# Mutating a Nanobody Against a Glyoxylase-like Hydrolase

A surface that mixes hydrophobic side chains, carboxylates and exposed backbone poses a chemical problem: a binder must cover the nonpolar atoms without leaving buried polar groups short of partners. The target here, a glyoxylase-like metal-dependent hydrolase (beta-lactamase superfamily II) from Paenibacillaceae, presented such a site, built from loops and a stretch of helix.

Target sequence: MRISEKVYWIGSGLLGMNATDELDCNVYLLDGGSEQAIIDCGTGYGLMNIMEELRRDGFDPESVRYILLTHAHMDHAGGAAAMRELTGARIVASRLSASFLERGDEEAIGLAQAREADVYPSDCRLNACKVDSVVEHGQLMQIGDLTVEVIETPGHSCDMISFFIPDIRTLFCSDNVFVGGRIAAIDTPDFSMDQLFQSLMRLGNLHVERLMPGHLTPVVRNGIVPIRKAVDQFMCGSIPESIV

Starting nanobody sequence: EVQLVESGGGVVQPGGSLRLSCAASGFTFGIFAMYWYRQAAGIERELIAAIGPRGRTKYVDSVKGRFTISRDNSENTMYLQMNSLRAEDTGLYYCARPSGLTFILFSVDQSHLSWGQGTLVTVSS

The predicted pose of the binder on its target:
């Protein structure tokens, strides 16, 4: 589904529009013109449904040049190996995400705990995935006509990065912040409320018109408002409401 | 706004059965673990049963084999089937939802739960 001139919402689970597997995060297609990128992969269970949404929007899976991973949690990166094979696209991730994905490190991404808590099926596994490019804070990437800036935003997880496209004032913030200034507070060893606050302050300095979160609805106008609302709550000594 | 509404409480003889229901609204029910707590007079609320989003269950020893927790995600409803009731099962029964996503079914602090109003179960001859 087209949500802005260059951005398509092609995957979403139960917390979004429930268009693909119920456990999937929001998955986006970024249209650079001559080439495309996908942001995140879902769990892998919804892969064929995500590809169907992409085709319905008029794109070819083989035209996808890059898969940009925000972090290695199962609902974001679980489909990375299969999506890489299907599209031929290059996997792009932070150094820490890359180490988890290449080892298939289920403990480091909290999948072992999530299975015990019945969040994922007992037979859910992370397939190891080669990462073709490691990216770092401040790095610029070109995707067709679009320049993409990598921003390190740990807090929800230790490995999280966000992607900002200044020319279209669009931020793929993943699980940093959501509509209404909500956060995703989770009971994992690598969650840090302090790092989340620092990451949101960093994001609050960007000129964000469009906010593309990992769950719930995208914010296509005044996308900076949810970020600043969450920062203001932290600055007042409060914790923003969690979506979970 | 999170709302949890219990029903099905009543008076029953020892050895009898009751089925409690918890109707949920104002959130995505299918992603949350859900809990039954009970409170006897003069005692703090105690966790008695938990059910994960996908139906995995856990029980305290005092109810294991007698109580069955279940859920219907299409109806946004959790249930507690209580069989072989005893006098010590008398109390106020609450359904609860964690305030955040948890990866540990029993390690939930009571200060971070959303609660219903409770339904009274009285087991007496």
């Amino acid at each position: 589904m087209r949500i802005s001139e260059k951005v398509y919402w092609i995957g979403s689970g139960l917390l979004g529009m429930n268009a693909t597997d119920e456990l999937d995060c929001n998955v986006y297609l970024l249209d650079g013109g001559s080439e495309q990128a996908i942001i995140d992969c879902g769990t892998g269970y919804g892969l064929m449904n995500i590809m169907e949404e992409l085709r319905r929007d008029g794109f070819d899976p083989e035209s996808v040049r890059y898969i940009l991973l925000t972090h290695a949690h199962m609902d974001h990166a679980g489909g990375a190996a299969a999506m890489r094979e299907l599209t031929g696209a290059r996997i792009v991730a932070s150094r820490l995400s890359a180490s988890f994905l290449e080892r298939g490190d289920e403990e480091a991404i909290g999948l072992a705990q999530a299975r015990e808590a019945d969040v994922y099926p007992s037979d859910c596994r992370l397939n190891a995935c080669k990462v073709d490019s490691v990216v770092e804070h401040g790095q610029l990437m070109q995707i067709g006509d679009l320049t993409v800036e990598v921003i390190e935003t740990p807090g929800h997880s230790c490995d999280m990065i966000s992607f900002f496209i200044p020319d279209i004032r669009t931020l793929f913030c993943s699980d940093n912040v959501f509509v209404g200034g909500r956060i995703a507070a989770i009971d994992t060893p690598d969650f840090s409320m302090d790092q989340l606050f620092q990451s949101l302050m960093r994001l609050g300095n960007l000129h964000v018109e469009r906010l593309m979160p990992g769950h719930l609805t995208p914010v296509v106008r005044n996308g900076i408002v949810p970020i600043r609302k969450a920062v203001d709550q932290f600055m007042c000594g409060s914790i923003p409401e969690s979506i979970v | 706004e999170v709302q949890l509404v219990e029903s099905g409480g009543g008076v029953v003889q020892p050895g009898g059965s009751l089925r409690l229901s918890c109707a949920a609204s104002g959130f995505t029910f299918g992603i949350f673990a859900m809990y039954w707590y009970r409170q006897a007079a003069g005692i703090e609320r105690e966790l008695i049963a938990a059910i994960g989003p996908r139906g995995r269950t856990k029980y305290v020893d005092s109810v294991k084999g007698r109580f069955t927790i279940s859920r219907d995600n299409s109806e946004n409803t959790m249930y507690l089937q209580m069989n072989s009731l005893r006098a010590e099962d008398t109390g106020l029964y609450y359904c609860a939802r964690p305030s955040g996503l948890t990866f540990i079914l029993f390690s939930v602090d009571q200060s971070h739960l959303s609660w219903g109003q409770g339904t009274l179960v009285t087991v007496s001859s």

All structures and binding changes described here were computed predictions, not experimental observations. Residues are numbered sequentially along each chain, without an antibody numbering scheme. Each design was made from, and compared with, the best nanobody so far, called the current lead.

## 1. Pro53Lys and Gly100Val

For the Pro53Lys, Gly100Val variant, the predicted verdict was an impaired binder. In the starting nanobody, Pro53 in CDR2 rested against target Asp118, while Gly100 in CDR3 grazed target Val244. The mutant could not be placed reliably on the target, so contacts offered no explanation, and neither mutation could be blamed alone. The starting sequence remained the current lead.

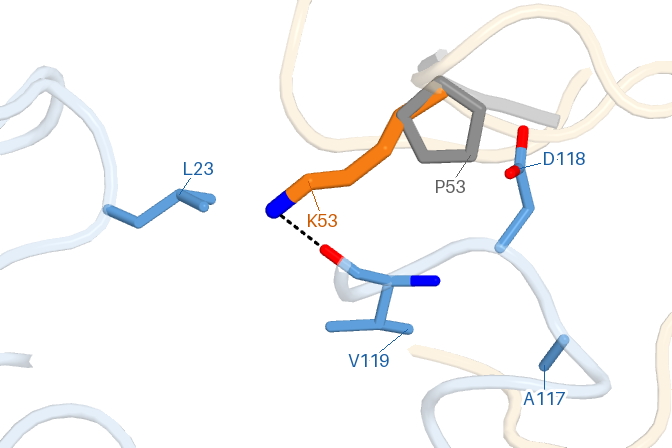
Pro53Lys is shown with target Leu23, Ala117, Asp118 and Val119, with the old side chain gray, the new one orange and target residues blue. Dashes in these pictures mark polar contacts in a single prediction; the text follows the consensus of the predictions, so the two can differ.

## 2. Arg56Lys, Gly100His, Phe103Tyr and Phe106Trp

Were Arg56Lys, Gly100His, Phe103Tyr and Phe106Trp adopted, the target was expected to be held more tightly. In CDR2, Lys56 preserved arginine's salt bridge to target Glu116 and its hydrogen bonds with Glu116 and Asp118. In CDR3, His100 brushed target Ala185 and Val244, and position 106 still made no lasting contact. Tyr103 kept an aromatic ring against target Gln113, Ala114, Val119 and Thr188, but left Ala117. These modest differences did not reveal the source of the gain. All four mutations were carried forward.

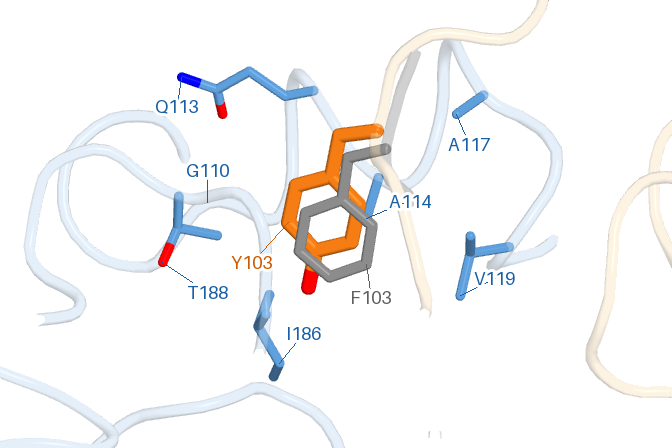
Phe103Tyr is shown with target Gln113, Ala114, Ala117, Val119 and Thr188.

## 3. Phe32Leu and Ile104Trp

The Phe32Leu, Ile104Trp variant was predicted to show stronger binding than the current lead. Leu32 in CDR1 touched target Val244 more lightly than phenylalanine had. Trp104 lay against target Gln113, whereas isoleucine had only skimmed Ala117 and Asp187. Nearby, binder Leu101 gained a main-chain hydrogen bond with target Ala185, and both Leu101 and Tyr103 settled onto target Ile186, suggesting a better seated CDR3. Both mutations were kept, although this comparison could not separate their effects.

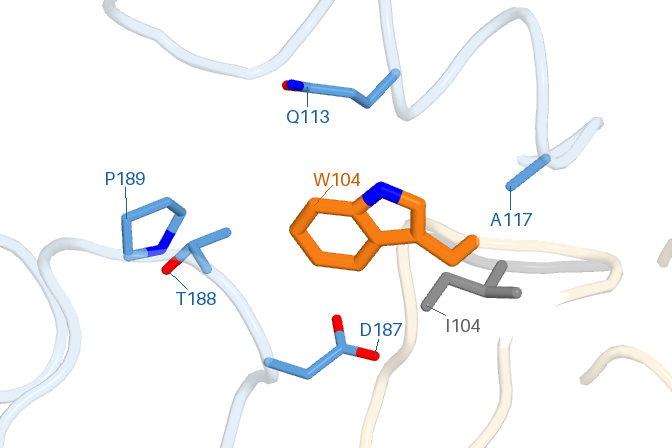
Ile104Trp is shown with target Gln113, Ala117 and Asp187.

## 4. Leu32Phe

The Leu32Phe mutation seemed to hurt predicted binding. Phenylalanine restored fuller contact with target Val244, but binder Leu101 lost its hydrogen bond with target Ala185. Binder Tyr103 also lost contact with target Ile186 and a backbone hydrogen bond to Asp187. The larger ring may have improved its own packing at the expense of CDR3, and Leu32 was retained.

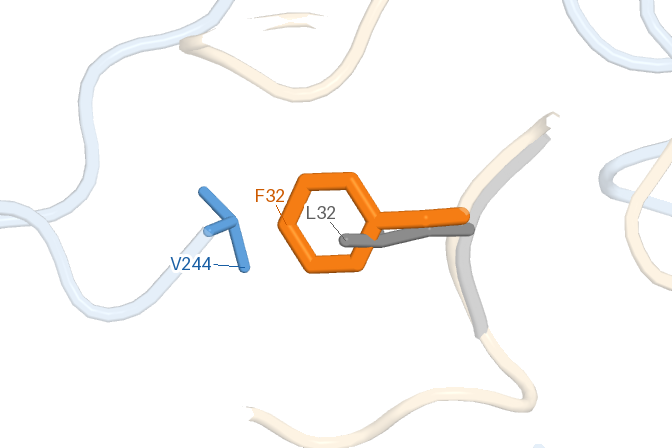
Leu32Phe is shown with target Val244.

## 5. Pro53Asn, Arg97Trp, His100Leu and Tyr103Trp

Modelling Pro53Asn, Arg97Trp, His100Leu and Tyr103Trp together suggested far poorer binding. All four original residues had engaged the target: Pro53 at Asp118, Arg97 through a hydrogen bond to the Val244 backbone, His100 at Ala185, and Tyr103 across the helix and neighbouring loops. No dependable complex emerged for the variant, so the large loss could not be traced to any one mutation. None was kept.

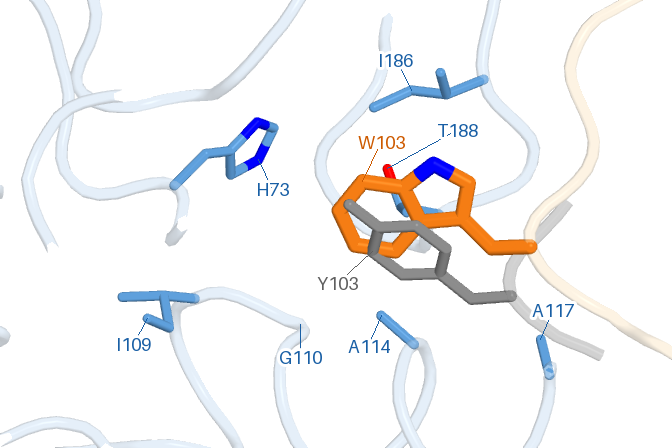
Tyr103Trp is shown with target His73, Ile109, Gly110, Ala114, Ile186 and Thr188.

## 6. Thr102Ile

The computed verdict on Thr102Ile was a weaker binder. Thr102 had formed a hydrogen bond to target Asp187, whereas isoleucine made only glancing contact with Asp187 and Ala117. The backbone hydrogen bond from binder Tyr103 to that aspartate also disappeared. Isoleucine is branched like threonine but has no hydroxyl, so it probably deprived the carboxylate of a polar partner. Thr102 stayed.

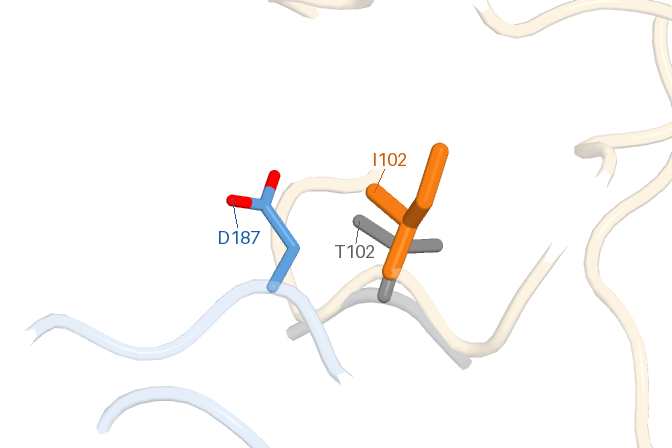
Thr102Ile is shown with target Asp187.

## 7. Trp104Ile

With Trp104Ile in place, the nanobody was expected to grip the target more tightly. The restored isoleucine gave up tryptophan's contact with target Gln113 and lay against Asp187, while binder Leu32 closed onto target Val244. The smaller side chain apparently suited this loop better, implying that the gain in design 3 had come from Phe32Leu. This variant became the current lead.

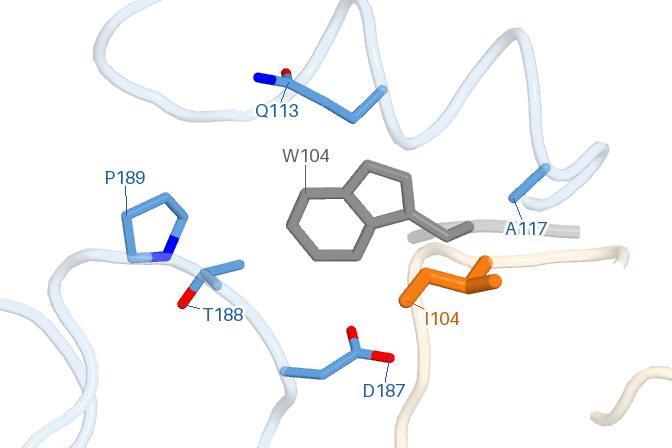
Trp104Ile is shown with target Gln113, Ala117 and Asp187.

## 8. Thr28Ile and Leu105Ile

The Thr28Ile, Leu105Ile variant was predicted to bind more weakly than the current lead. Both positions kept their target partners, Leu14 and Leu15 for residue 28 and Ala117 for residue 105. Contacts appeared elsewhere, including a hydrogen bond from binder Trp106 to the target Glu116 backbone. However, binder Ile31 left target Leu14, and binder Lys56 and Arg97 lost their hydrogen bonds to the target backbone at Glu116 and Val244. A shift across the interface may have cost more than it returned. Both mutations were dropped.

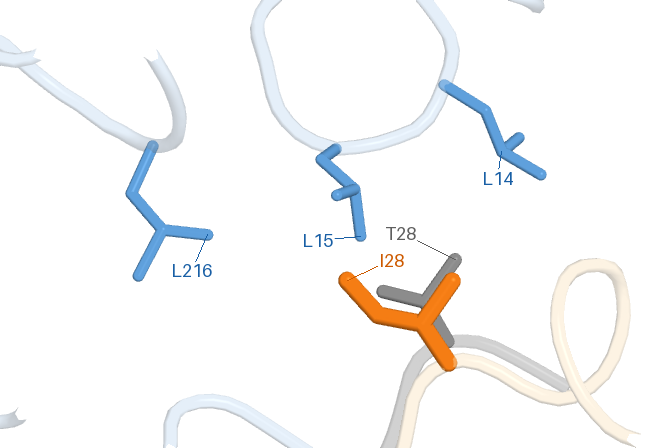
Thr28Ile is shown with target Leu14, Leu15 and Leu216.

## 9. Pro53Leu and Leu105Tyr

Combining Pro53Leu with Leu105Tyr appeared to harm modelled binding. Tyr105 met target Ala117 as leucine had. Leu53 exchanged proline's contact with target Asp118 for Val119, and binder Arg54 lost its salt bridge to target Glu22. Proline's rigidity may have helped position that arginine, although Pro53Leu was not tested alone. The current lead was unchanged.

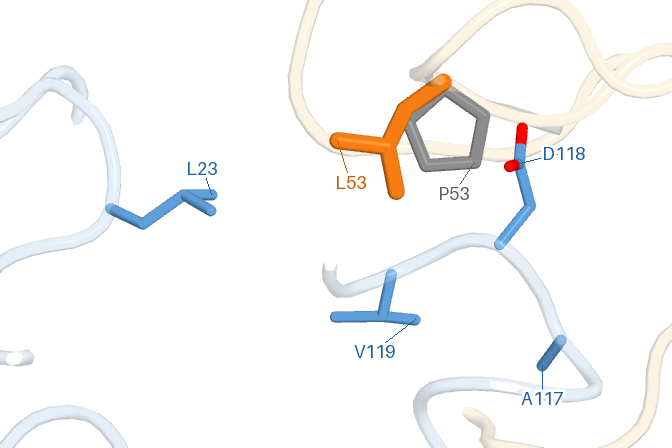
Pro53Leu is shown with target Leu23, Ala117, Asp118 and Val119.

## 10. Tyr103Arg

Calculations on Tyr103Arg suggested poorer binding to the target. Arginine preserved the contacts with target Gln113 and Ala114 and the backbone hydrogen bond to Asp187, but surrendered Gly110, Val119, Ile186 and Thr188. Binder Leu105 also parted from target Ala117. A flexible, charged chain probably could not cover this partly hydrophobic surface as a broad ring did. Tyr103 was retained.

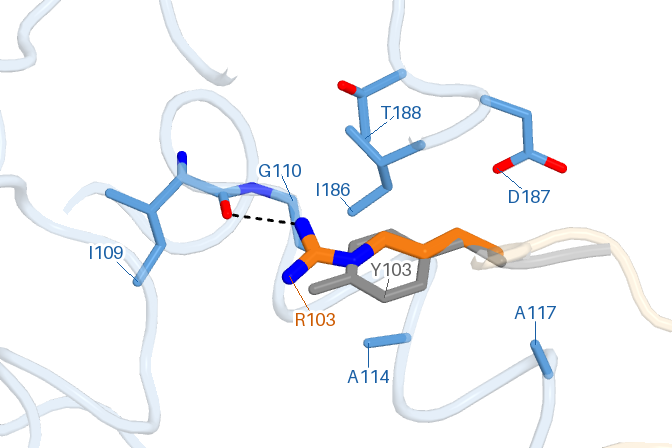
Tyr103Arg is shown with target Gly110, Ala114, Ile186, Asp187 and Thr188.

## 11. Ser99Asp, His100Arg, Thr102Ile and Leu105Phe

For Ser99Asp, His100Arg, Thr102Ile and Leu105Phe, the prediction was an impaired binder. Asp99 lost serine's faint contacts with target Ser242 and Val244. Arg100 only brushed target Ala185 and Val244, whereas histidine had rested on Ala185 and Asp187. Phe105 still reached target Ala117, but Ile102 again forfeited the hydrogen bond to target Asp187. Binder Leu32, Arg97 and Leu101 also lost interactions. Given design 6, Thr102Ile probably contributed, and the set was discarded.

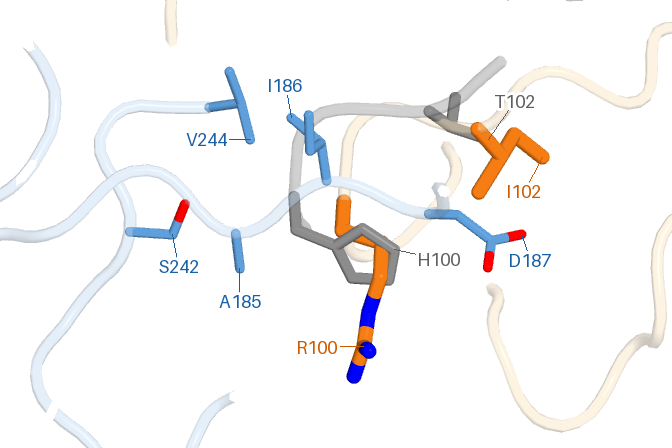
His100Arg and Thr102Ile are shown with target Ala185, Ile186, Asp187 and Val244.

## 12. Ser99Arg, His100Arg, Thr102Ile and Tyr103Phe

Adopting Ser99Arg, His100Arg, Thr102Ile and Tyr103Phe was expected to loosen the hold on the target. Arg99 remained marginal, like serine. Arg100 formed a salt bridge with target Asp187, but the hydrogen bonds from binder positions 102 and 103 to that aspartate vanished. Phe103 lacked tyrosine's contacts with target Gly110 and Ile186, and binder Ile104 and Leu105 lost their packing. The new charge pair apparently could not compensate, and the current lead stood.

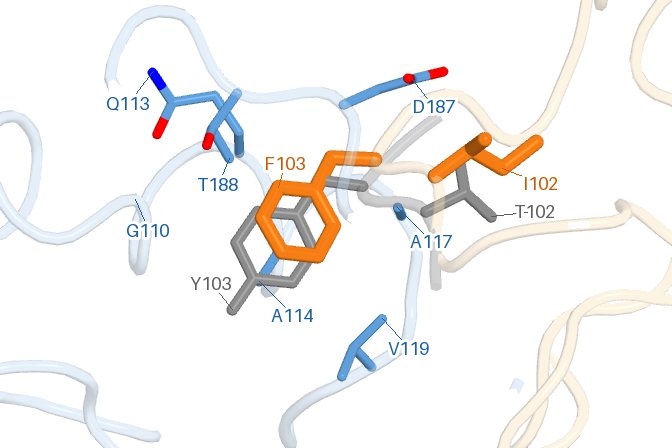
Tyr103Phe and Thr102Ile are shown with target Gly110, Gln113, Ala114, Val119, Asp187 and Thr188.

## 13. Leu101Met and Thr102Arg

The Leu101Met, Thr102Arg variant was predicted to show weaker binding than the current lead. Met101 kept leucine's interactions with target Ala185 and Ile186, traded Val244 for Val119, and added a main-chain hydrogen bond with Asp187. Arg102, despite its complementary charge, only grazed that aspartate and lost threonine's hydrogen bond. Binder His100 gained contact with target Ile186, but binder Tyr103, Ile104 and Leu105 each lost packing, suggesting a less favorable CDR3 arrangement. Neither mutation was kept.

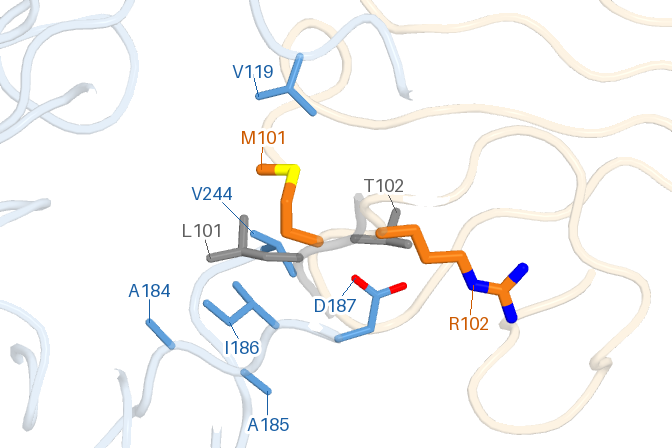
Leu101Met and Thr102Arg are shown with target Val119, Ala185, Ile186, Asp187 and Val244.

## 14. Leu105Phe and His112Asp

Leu105Phe with His112Asp seemed to leave predicted binding about the same. Phenylalanine took over leucine's contact with target Ala117, and binder position 112 had no persistent target partner before or after. Both substitutions appeared tolerable, but the current lead was retained.

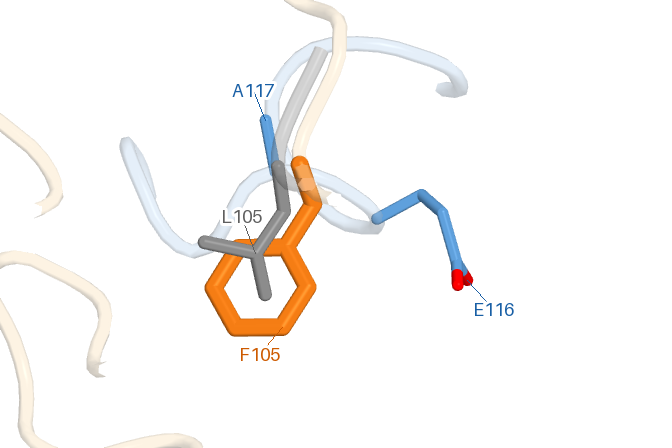
Leu105Phe is shown with target Glu116 and Ala117.

## What the target wants from a binder

Design 7 was the best overall, with a confidently modelled interface and far better predicted binding than the start. It carried Phe32Leu, Arg56Lys, Gly100His, Phe103Tyr and Phe106Trp.

Final nanobody sequence: EVQLVESGGGVVQPGGSLRLSCAASGFTFGILAMYWYRQAAGIERELIAAIGPRGKTKYVDSVKGRFTISRDNSENTMYLQMNSLRAEDTGLYYCARPSHLTYILWSVDQSHLSWGQGTLVTVSS

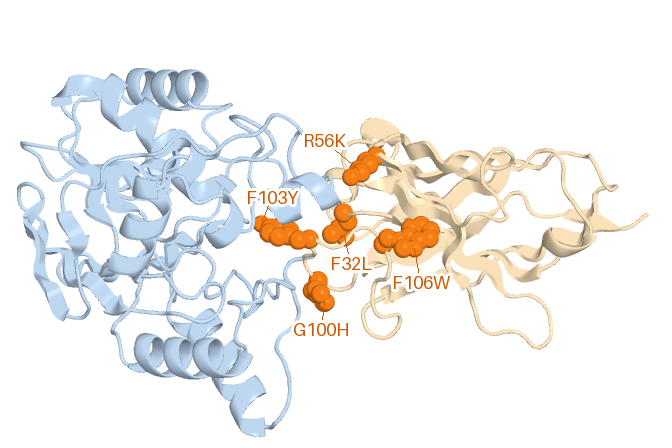
The final complex is shown with the target pale blue, the binder pale orange and side chains that differ from the start as orange spheres.

The predictions favored a CDR3 fitted closely to target residues Ala185 through Thr188. Binder Leu101 supplied hydrophobic packing and backbone pairing, Thr102 offered a small polar partner to target Asp187, and Tyr103 spanned helix and loops with its aromatic ring. Single mutations supported threonine over isoleucine at 102, tyrosine over arginine at 103, isoleucine over tryptophan at 104, and leucine over phenylalanine at 32.

Around this core, the favored design kept Pro53 against target Asp118 and met acidic residues with basic ones: Arg54 for target Glu22, and Lys56 and Lys58 for target Glu116. Binder Thr28 and Ile31 covered target Leu14 and Leu15, while binder Arg97 bonded to the target Val244 backbone. These contacts were not tested individually.

The predictions argued against aromatic bulk at binder positions 32 and 104, losing the hydroxyl at 102, and removing the ring at 103. Replacing Pro53 also fared poorly, though always alongside other mutations. New contacts were generally not favored when they came at the expense of existing hydrogen bonds.